# Mutating a nanobody against a bacterial DUF86 domain-containing protein

The surface this nanobody covers on its target, a bacterial DUF86 domain-containing protein, is mostly helical, with a short stretch of loop. It mixes aliphatic and aromatic side chains with acidic and other polar ones.

Target sequence: MKDDKVFLHNILESIIKIETYTNSGKDKFMTSGIIQDAVIRNLEIIGEATKRISQELKEQTPEIPWRQMAGLRDVLIHDYMGIA

Starting nanobody sequence: EVQLVESGGGLVQPGGSLRLSCAASGFLFSLFAMSWVRQAPGKGLEWIGRILPSGITNYNPSLKSLVTISRDNSKNTLYLQMNSLRAEDTATYYCAKESFTFEGGLLYYGGAMDYWGQGTTVTVSS

This is the structural model for those sequences.
Amino acid sequence: MKDDKVFLHNILESIIKIETYTNSGKDKFMTSGIIQDAVIRNLEIIGEATKRISQELKEQTPEIPWRQMAGLRDVLIHDYMGIA
Amino acid sequence: EVQLVESGGGLVQPGGSLRLSCAASGFLFSLFAMSWVRQAPGKGLEWIGRILPSGITNYNPSLKSLVTISRDNSKNTLYLQMNSLRAEDTATYYCAKESFTFEGGLLYYGGAMDYWGQGTTVTVSS
Repeated sequence: MKDDKVFLHNILESIIKIETYTNSGKDKFMTSGIIQDAVIRNLEIIGEATKRISQELKEQTPEIPWRQMAGLRDVLIHDYMGIA
Repeated sequence: EVQLVESGGGLVQPGGSLRLSCAASGFLFSLFAMSWVRQAPGKGLEWIGRILPSGITNYNPSLKSLVTISRDNSKNTLYLQMNSLRAEDTATYYCAKESFTFEGGLLYYGGAMDYWGQGTTVTVSS
């Protein structure tokens, strides 16, 4: 519970970074390896912080797709970058 | 339980300004995109705009010069600033929470507004 606030802060910071890095649009994202690497790193941070969130908080917040957030890096690599 | 409560509506003169508030509870407000929508009497819903956790905003082009959306994550509050109000801006104003998902590993708010407030009424009287 009290550690949850730290991990939620990490999740929020990484979401903000991803939003900033992708603000120039999907075409720019798909053609820039630097932007892709920065987004992947922040998706990994979100995934790791999500694994550290207590089950109690996850049960209290069903509107957040916690399971999807834990696997974000793998989904991105599979769907957009062609890496299995 | 998600709750959104709008306030700050009322009677205002043409050319006036008004700031609406939306108090949010029951969810992690700072992680979600939020929208403002309005409905004039006898009309359909009109999307005003949205604001992301980062503070990045998107507006209905027809309203862009008249409105500013902001948020205060420490107070779980969403704001709509309206300026140069006209009689046609008379409406019920709603805040809405957007659904949260990641599409293909990219950050994507679902575009669906899954929870709405009860609305606050703004009347611009000439």

All structures and binding outcomes here are computed, with none measured in the lab. Mutations are always in the binder, whose variable loops are CDR1, CDR2 and CDR3. Numbering is sequential along each chain and follows no antibody scheme.

1. Is p.Ser54Ala, in CDR2, predicted to bind worse than the starting design? Prediction: Yes, worse. Alanine removes a hydroxyl that can form hydrogen bonds. Neither this design nor the start has a reliable placement on the target, so the loss cannot be traced to a contact.

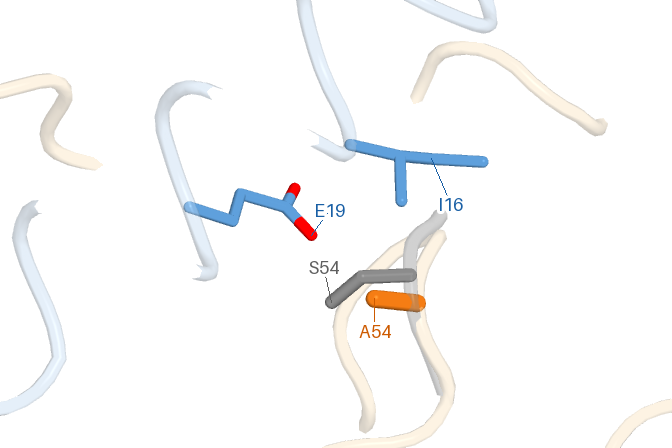
The p.Ser54Ala site, with the old side chain in gray, the new one in orange, and target Ile16 and Glu19 in blue. Here and below, any dashes link polar atoms that lie close in one sampled model; the text follows the consensus of the predictions, so the two can differ.

2. Could p.Ile56Asn + p.Thr101Ser boost predicted affinity? Prediction: No, the pair likely reduces it. A branched hydrocarbon in CDR2 becomes a polar amide, and a CDR3 threonine loses its methyl group. Both remove nonpolar surface, but neither can be blamed individually, and the pose remains uncertain.

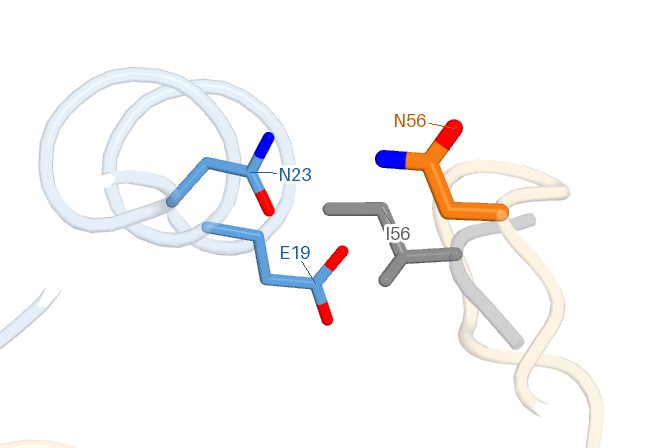
The p.Ile56Asn site with target Glu19 and Asn23.

3. How would you describe the impact of p.Thr101Ile + p.Tyr109Met on modelled binding? Prediction: Negative, most likely. Both CDR3 mutations replace a hydroxyl-bearing side chain with a nonpolar one. Their effects cannot be separated, and there are no dependable contacts to consult.

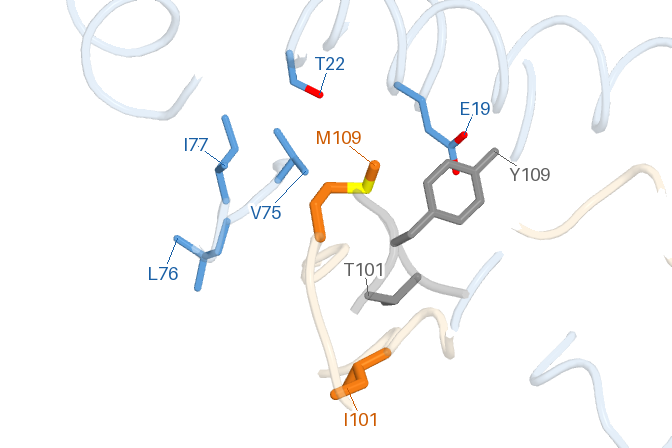
The p.Thr101Ile + p.Tyr109Met sites with target Glu19, Thr22, Val75, Leu76 and Ile77, the old binder overlaid on the new pose.

4. Is p.Ile56Lys expected to improve, impair or maintain binding? Prediction: It likely impairs it. This CDR2 position becomes long, flexible and positively charged. Together with design 2, the result may reflect a preference for a nonpolar side chain, though neither model is settled enough to show why.

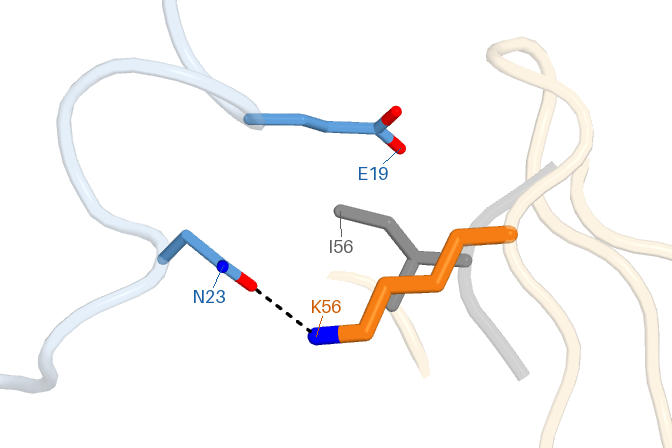
The p.Ile56Lys site with target Glu19 and Asn23.

5. Does p.Pro53Phe leave predicted binding intact? Prediction: No, it impairs it. Proline restricts the CDR2 backbone, whereas phenylalanine frees it and adds a bulky ring. With the binder's placement unresolved, either change could be responsible.

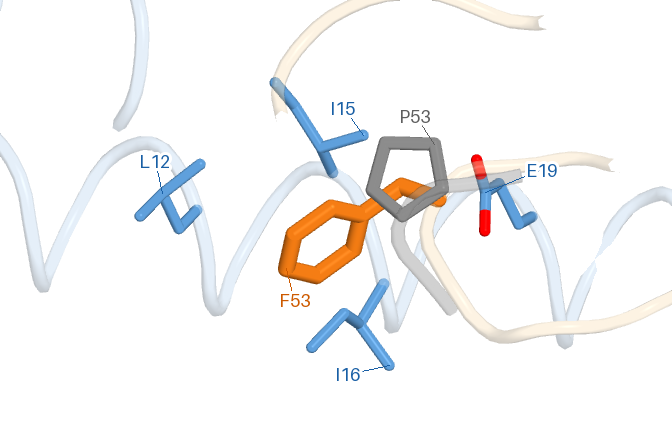
The p.Pro53Phe site with target Leu12, Ile15, Ile16 and Glu19.

6. In which direction does p.Phe32Lys push computed binding? Prediction: Downward. An aromatic ring in CDR1 gives way to a charge that is costly to bury. Lost hydrophobic packing is a plausible cause, but there is no trustworthy pose to confirm it.

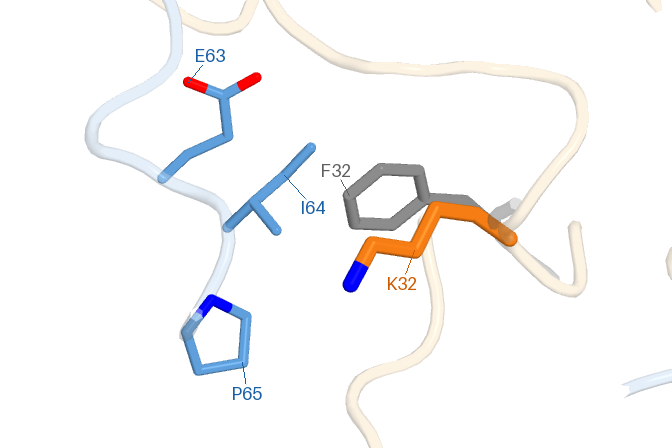
The p.Phe32Lys site with target Glu63, Ile64 and Pro65.

7. Is p.Leu106Glu predicted to bind worse than the best design so far, still the start? Prediction: Yes, worse. Glutamate puts a negative charge at a nonpolar CDR3 position. That would suit a hydrophobic partner poorly, although these models establish no partner.

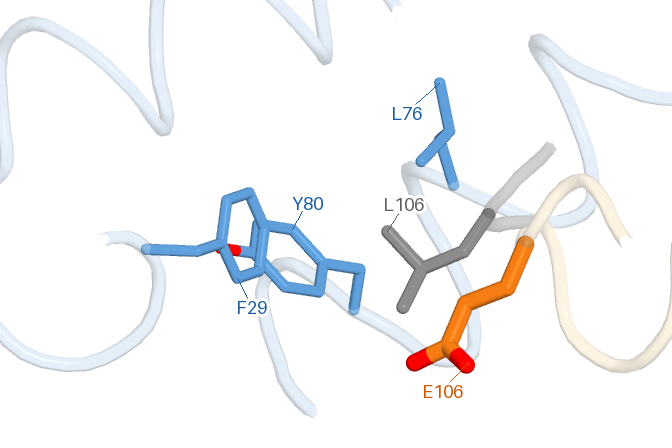
The p.Leu106Glu site with target Phe29, Leu76 and Tyr80.

8. Could p.Leu31Val strengthen modelled binding? Prediction: No, it likely weakens it. Valine keeps this CDR1 position hydrophobic but is shorter and branches closer to the backbone. Reduced reach may matter, a tentative reading while the pose is in doubt.

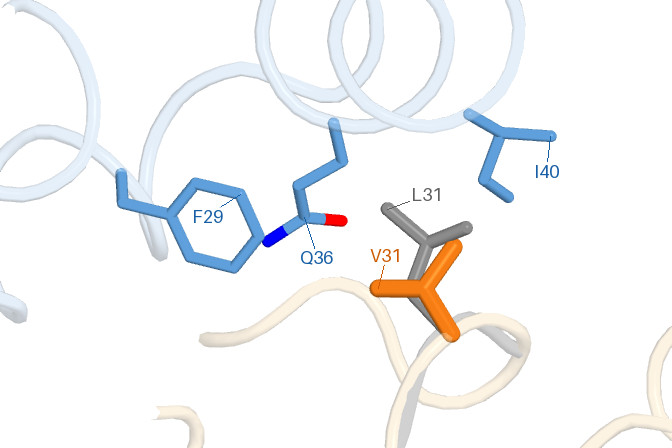
The p.Leu31Val site with target Phe29, Gln36 and Ile40, the old binder overlaid on the new pose.

9. What impact is p.Gly104Asp expected to have on binding? Prediction: Negative, most likely. Aspartate both limits the backbone freedom of CDR3 and adds a negative charge. The binder's position is too uncertain to tell these effects apart.

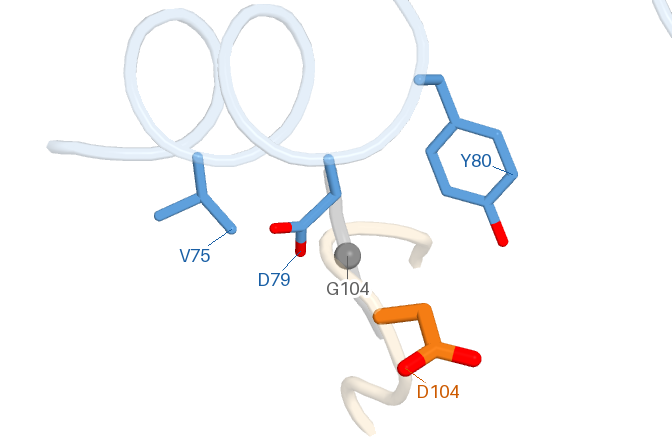
The p.Gly104Asp site with target Val75, Asp79 and Tyr80.

10. Does p.Leu106Phe improve, impair or maintain predicted binding? Prediction: It likely impairs it. This CDR3 side chain stays hydrophobic but becomes larger and flatter. Since glutamate also loses here, leucine's size and shape may matter alongside its nonpolar character, though reliable contacts are lacking.

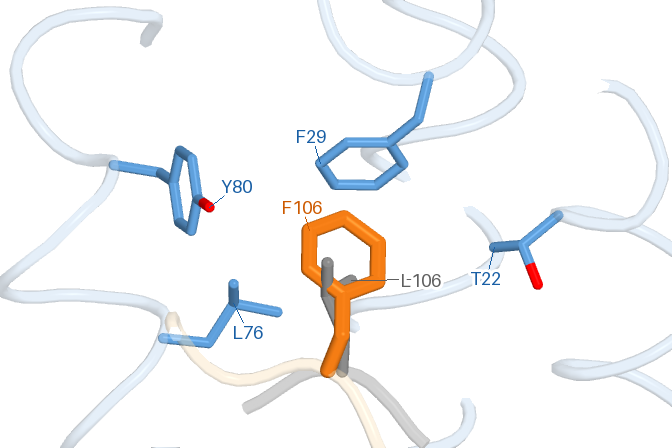
The p.Leu106Phe site with target Thr22, Phe29, Leu76 and Tyr80.

11. Does p.Leu52Asn leave computed binding intact? Prediction: No, it impairs it. Asparagine roughly preserves leucine's branching while making this CDR2 position polar. This hints that nonpolar surface is useful here, without a firm pose to support the idea.

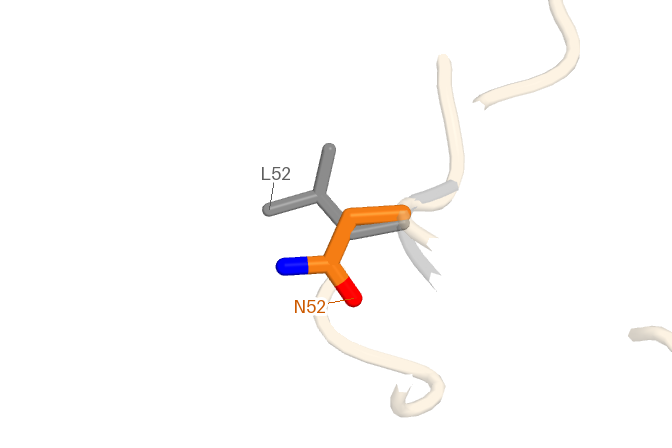
The p.Leu52Asn site, the old binder overlaid on the new pose, with no target residue close enough to draw.

12. Which way does p.Phe102Glu move predicted binding? Prediction: Downward. CDR3 exchanges a broad hydrophobic ring for a carboxylate that prefers water. Either losing the ring or gaining the charge could hurt, and the unsettled models cannot say which.

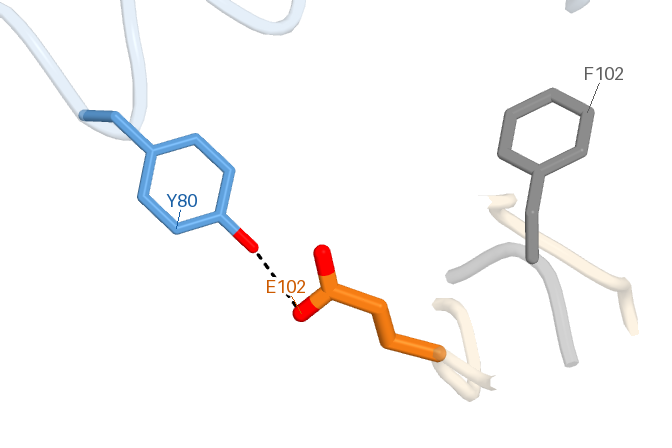
The p.Phe102Glu site with target Tyr80, the old binder overlaid on the new pose.

13. Is p.Gly105Asp expected to bind worse than the best design so far? Prediction: Yes, worse. Glycine may permit a CDR3 turn that aspartate disfavors, or the charge may be unwelcome; no dependable contacts explain the result. None of the mutations up to here is carried forward.

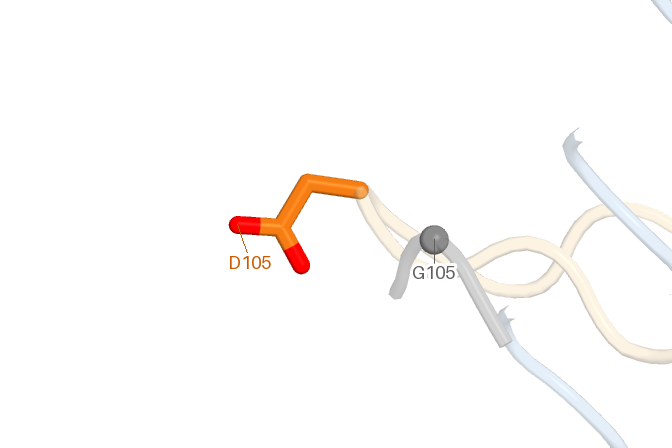
The p.Gly105Asp site, the old binder overlaid on the new pose, with no target residue close enough to draw.

14. Could p.Gly104Ser boost predicted affinity? Prediction: Yes, it likely does. The binder now takes a credible pose, in which Ser104 of CDR3 rests against target Tyr80. Serine offers a small, neutral side chain where glycine has none. Aspartate's loss at the same position may therefore reflect its size or charge, especially as target Asp79 adjoins Tyr80. The mutation is carried forward.

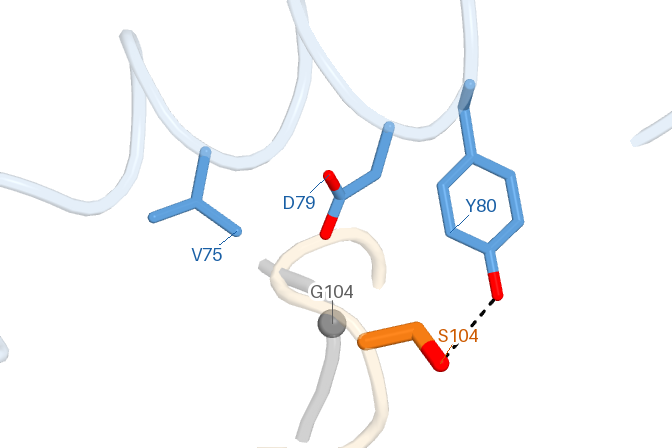
The p.Gly104Ser site with target Val75, Asp79 and Tyr80.

15. How would you describe the impact of adding p.Leu31Phe on modelled binding? Prediction: Strongly positive, most likely. Leu31 in CDR1 contacts only target Leu12, whereas Phe31 keeps that contact and also reaches target Leu8, Ile11, Ile15 and Ile64. Elsewhere, binder framework residue Val2 comes to lie against target Glu63. The ring appears to fill a hydrophobic patch between helix and loop that leucine only partly covers, which also fits the poorer result with the shorter valine. Phe31 joins Ser104 in the best design so far.

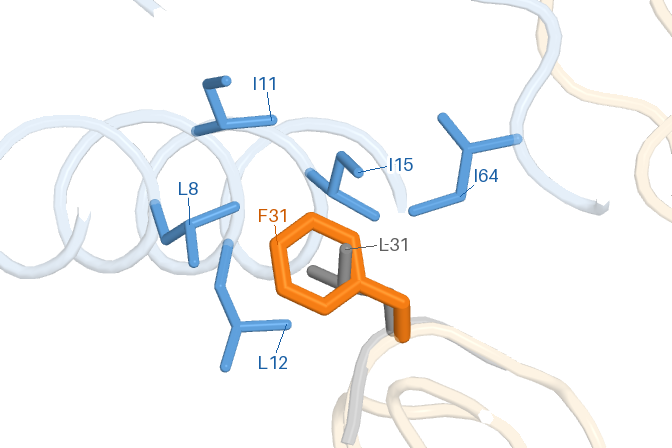
The p.Leu31Phe site with target Leu8, Ile11, Leu12, Ile15 and Ile64.

16. Is p.Phe100Ile + p.Leu106Tyr expected to improve, impair or maintain binding? Prediction: It likely impairs it severely. In CDR3, Phe100 lies against target Ile64 and Pro65, while Ile100 retains only Pro65. Binder Leu106 meets target Leu76 and Tyr80, while Tyr106 retains only Leu76. Binder Ser104 also loses its packing with target Asp79 and Tyr80, and binder Tyr109 loses a hydrogen bond to target Glu19. Such scattered losses suggest that the loop shifts, but neither mutation can be singled out. Both are dropped.

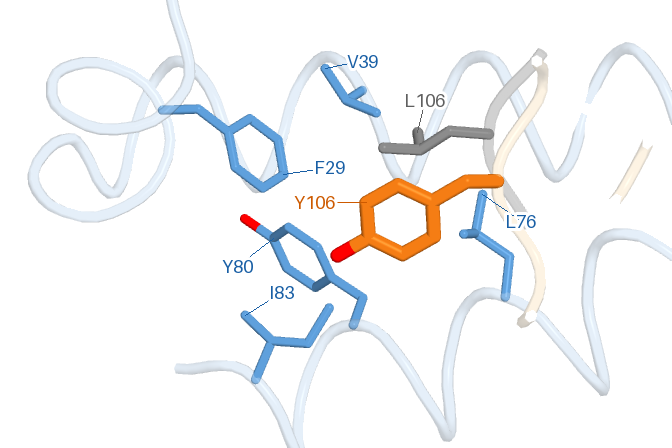
The p.Leu106Tyr site with target Phe29, Val39, Leu76, Tyr80 and Ile83.

17. Does p.Phe100Tyr leave predicted binding intact? Prediction: No, it impairs it. With the added hydroxyl, this CDR3 ring stays on target Pro65 but leaves target Ile64, and nearby binder Phe102 loses contact with target Met69. In this version of the loop, accommodating the polar group may displace both rings. The design with Phe31 and Ser104 remains the best so far.

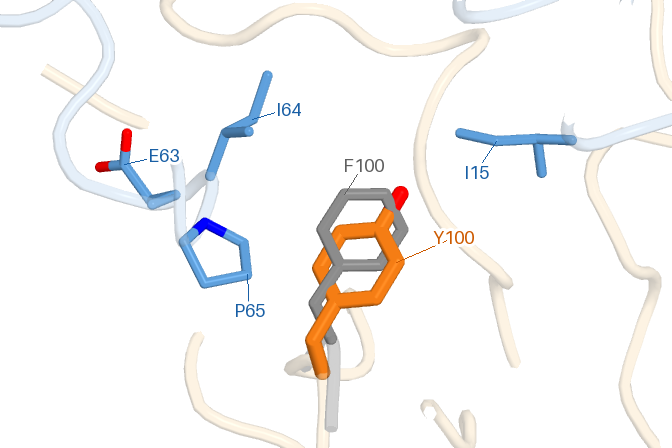
The p.Phe100Tyr site with target Ile15, Glu63, Ile64 and Pro65.

18. In which direction does p.Phe100Tyr + p.Leu107Ile push computed binding? Prediction: Upward. Tyr100 again keeps target Pro65 and gives up Ile64. Further along CDR3, Leu107 only grazes target Ile15 and Glu19, and Ile107 has no consistent partner on the target. Since design 17 differs only at position 107, isoleucine accounts for the turnaround, at least alongside Tyr100. Its own contacts do not explain the gain; branching nearer the backbone may favor a better loop shape. Both mutations are carried forward.

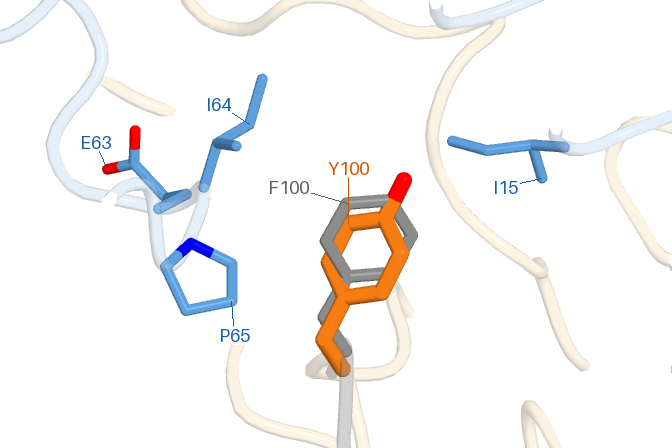
The p.Phe100Tyr site in the paired design, with target Ile15, Glu63, Ile64 and Pro65.

19. Is p.Phe102Asn predicted to bind worse than the best design so far? Prediction: Yes, far worse. Phe102 in CDR3 nestles among target Pro65, Gln68, Met69 and Leu72, and with asparagine the binder can no longer be placed reliably. A small polar amide probably cannot replace a ring on this largely nonpolar patch, consistent with glutamate's loss in design 12. The mutation is dropped.

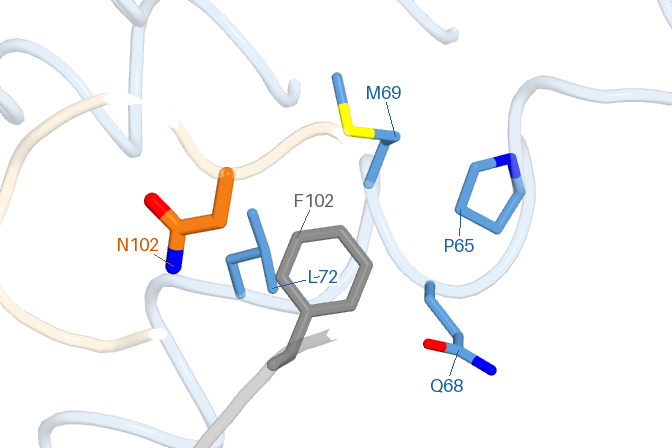
The p.Phe102Asn site with target Pro65, Gln68, Met69 and Leu72, the variant overlaid on the earlier design's pose.

The best design overall is design 18, which carries p.Leu31Phe + p.Phe100Tyr + p.Gly104Ser + p.Leu107Ile. It is predicted to bind far better than the start, and its interface is modelled with confidence.

Final sequence: EVQLVESGGGLVQPGGSLRLSCAASGFLFSFFAMSWVRQAPGKGLEWIGRILPSGITNYNPSLKSLVTISRDNSKNTLYLQMNSLRAEDTATYYCAKESYTFESGLIYYGGAMDYWGQGTTVTVSS

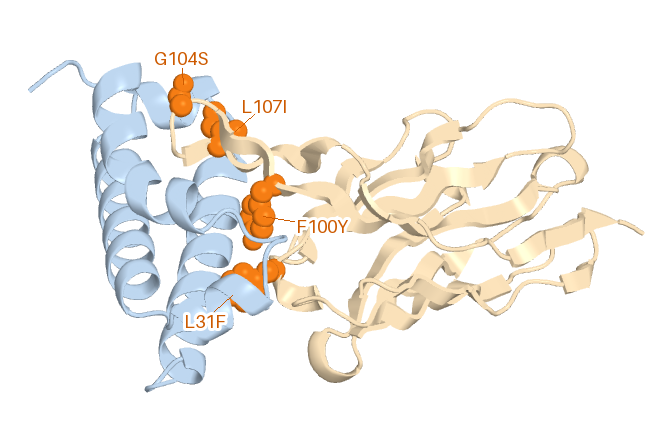
The whole final complex, with the target in pale blue, the binder in pale orange and the side chains that differ from the start as orange spheres.

Against this target, the predictions favor aromatic rings on two hydrophobic patches. Binder Phe31 covers target Leu8, Ile11, Leu12, Ile15 and Ile64, while binder Phe102 covers target Pro65, Gln68, Met69 and Leu72. Binder Val2, Leu28, Phe32, Lys97 and Tyr100 add packing along the target loop from Thr61 to Pro65.

They also favor small hydroxyl side chains at two target acids, with aliphatic neighbors. Binder Ser54 hydrogen-bonds to target Glu19, against which binder Leu52, Pro53 and Ile56 also rest. Binder Ser104 hydrogen-bonds to target Asp79 and touches Tyr80, while binder Leu106 sits on target Leu76.

In the binder, the predictions argue against shortening residue 31, removing the hydroxyl at 54, making 52 or 102 polar, placing phenylalanine at 53 or 106, placing lysine at 32 or 56, and adding acids at 102 or 104 to 106. Most of these cautions come from designs with uncertain poses, so their structural reasons remain inferences. Tyrosine at 100 is favored only together with isoleucine at 107, so CDR3 residues are best judged in combination, including those that make no lasting contact with the target.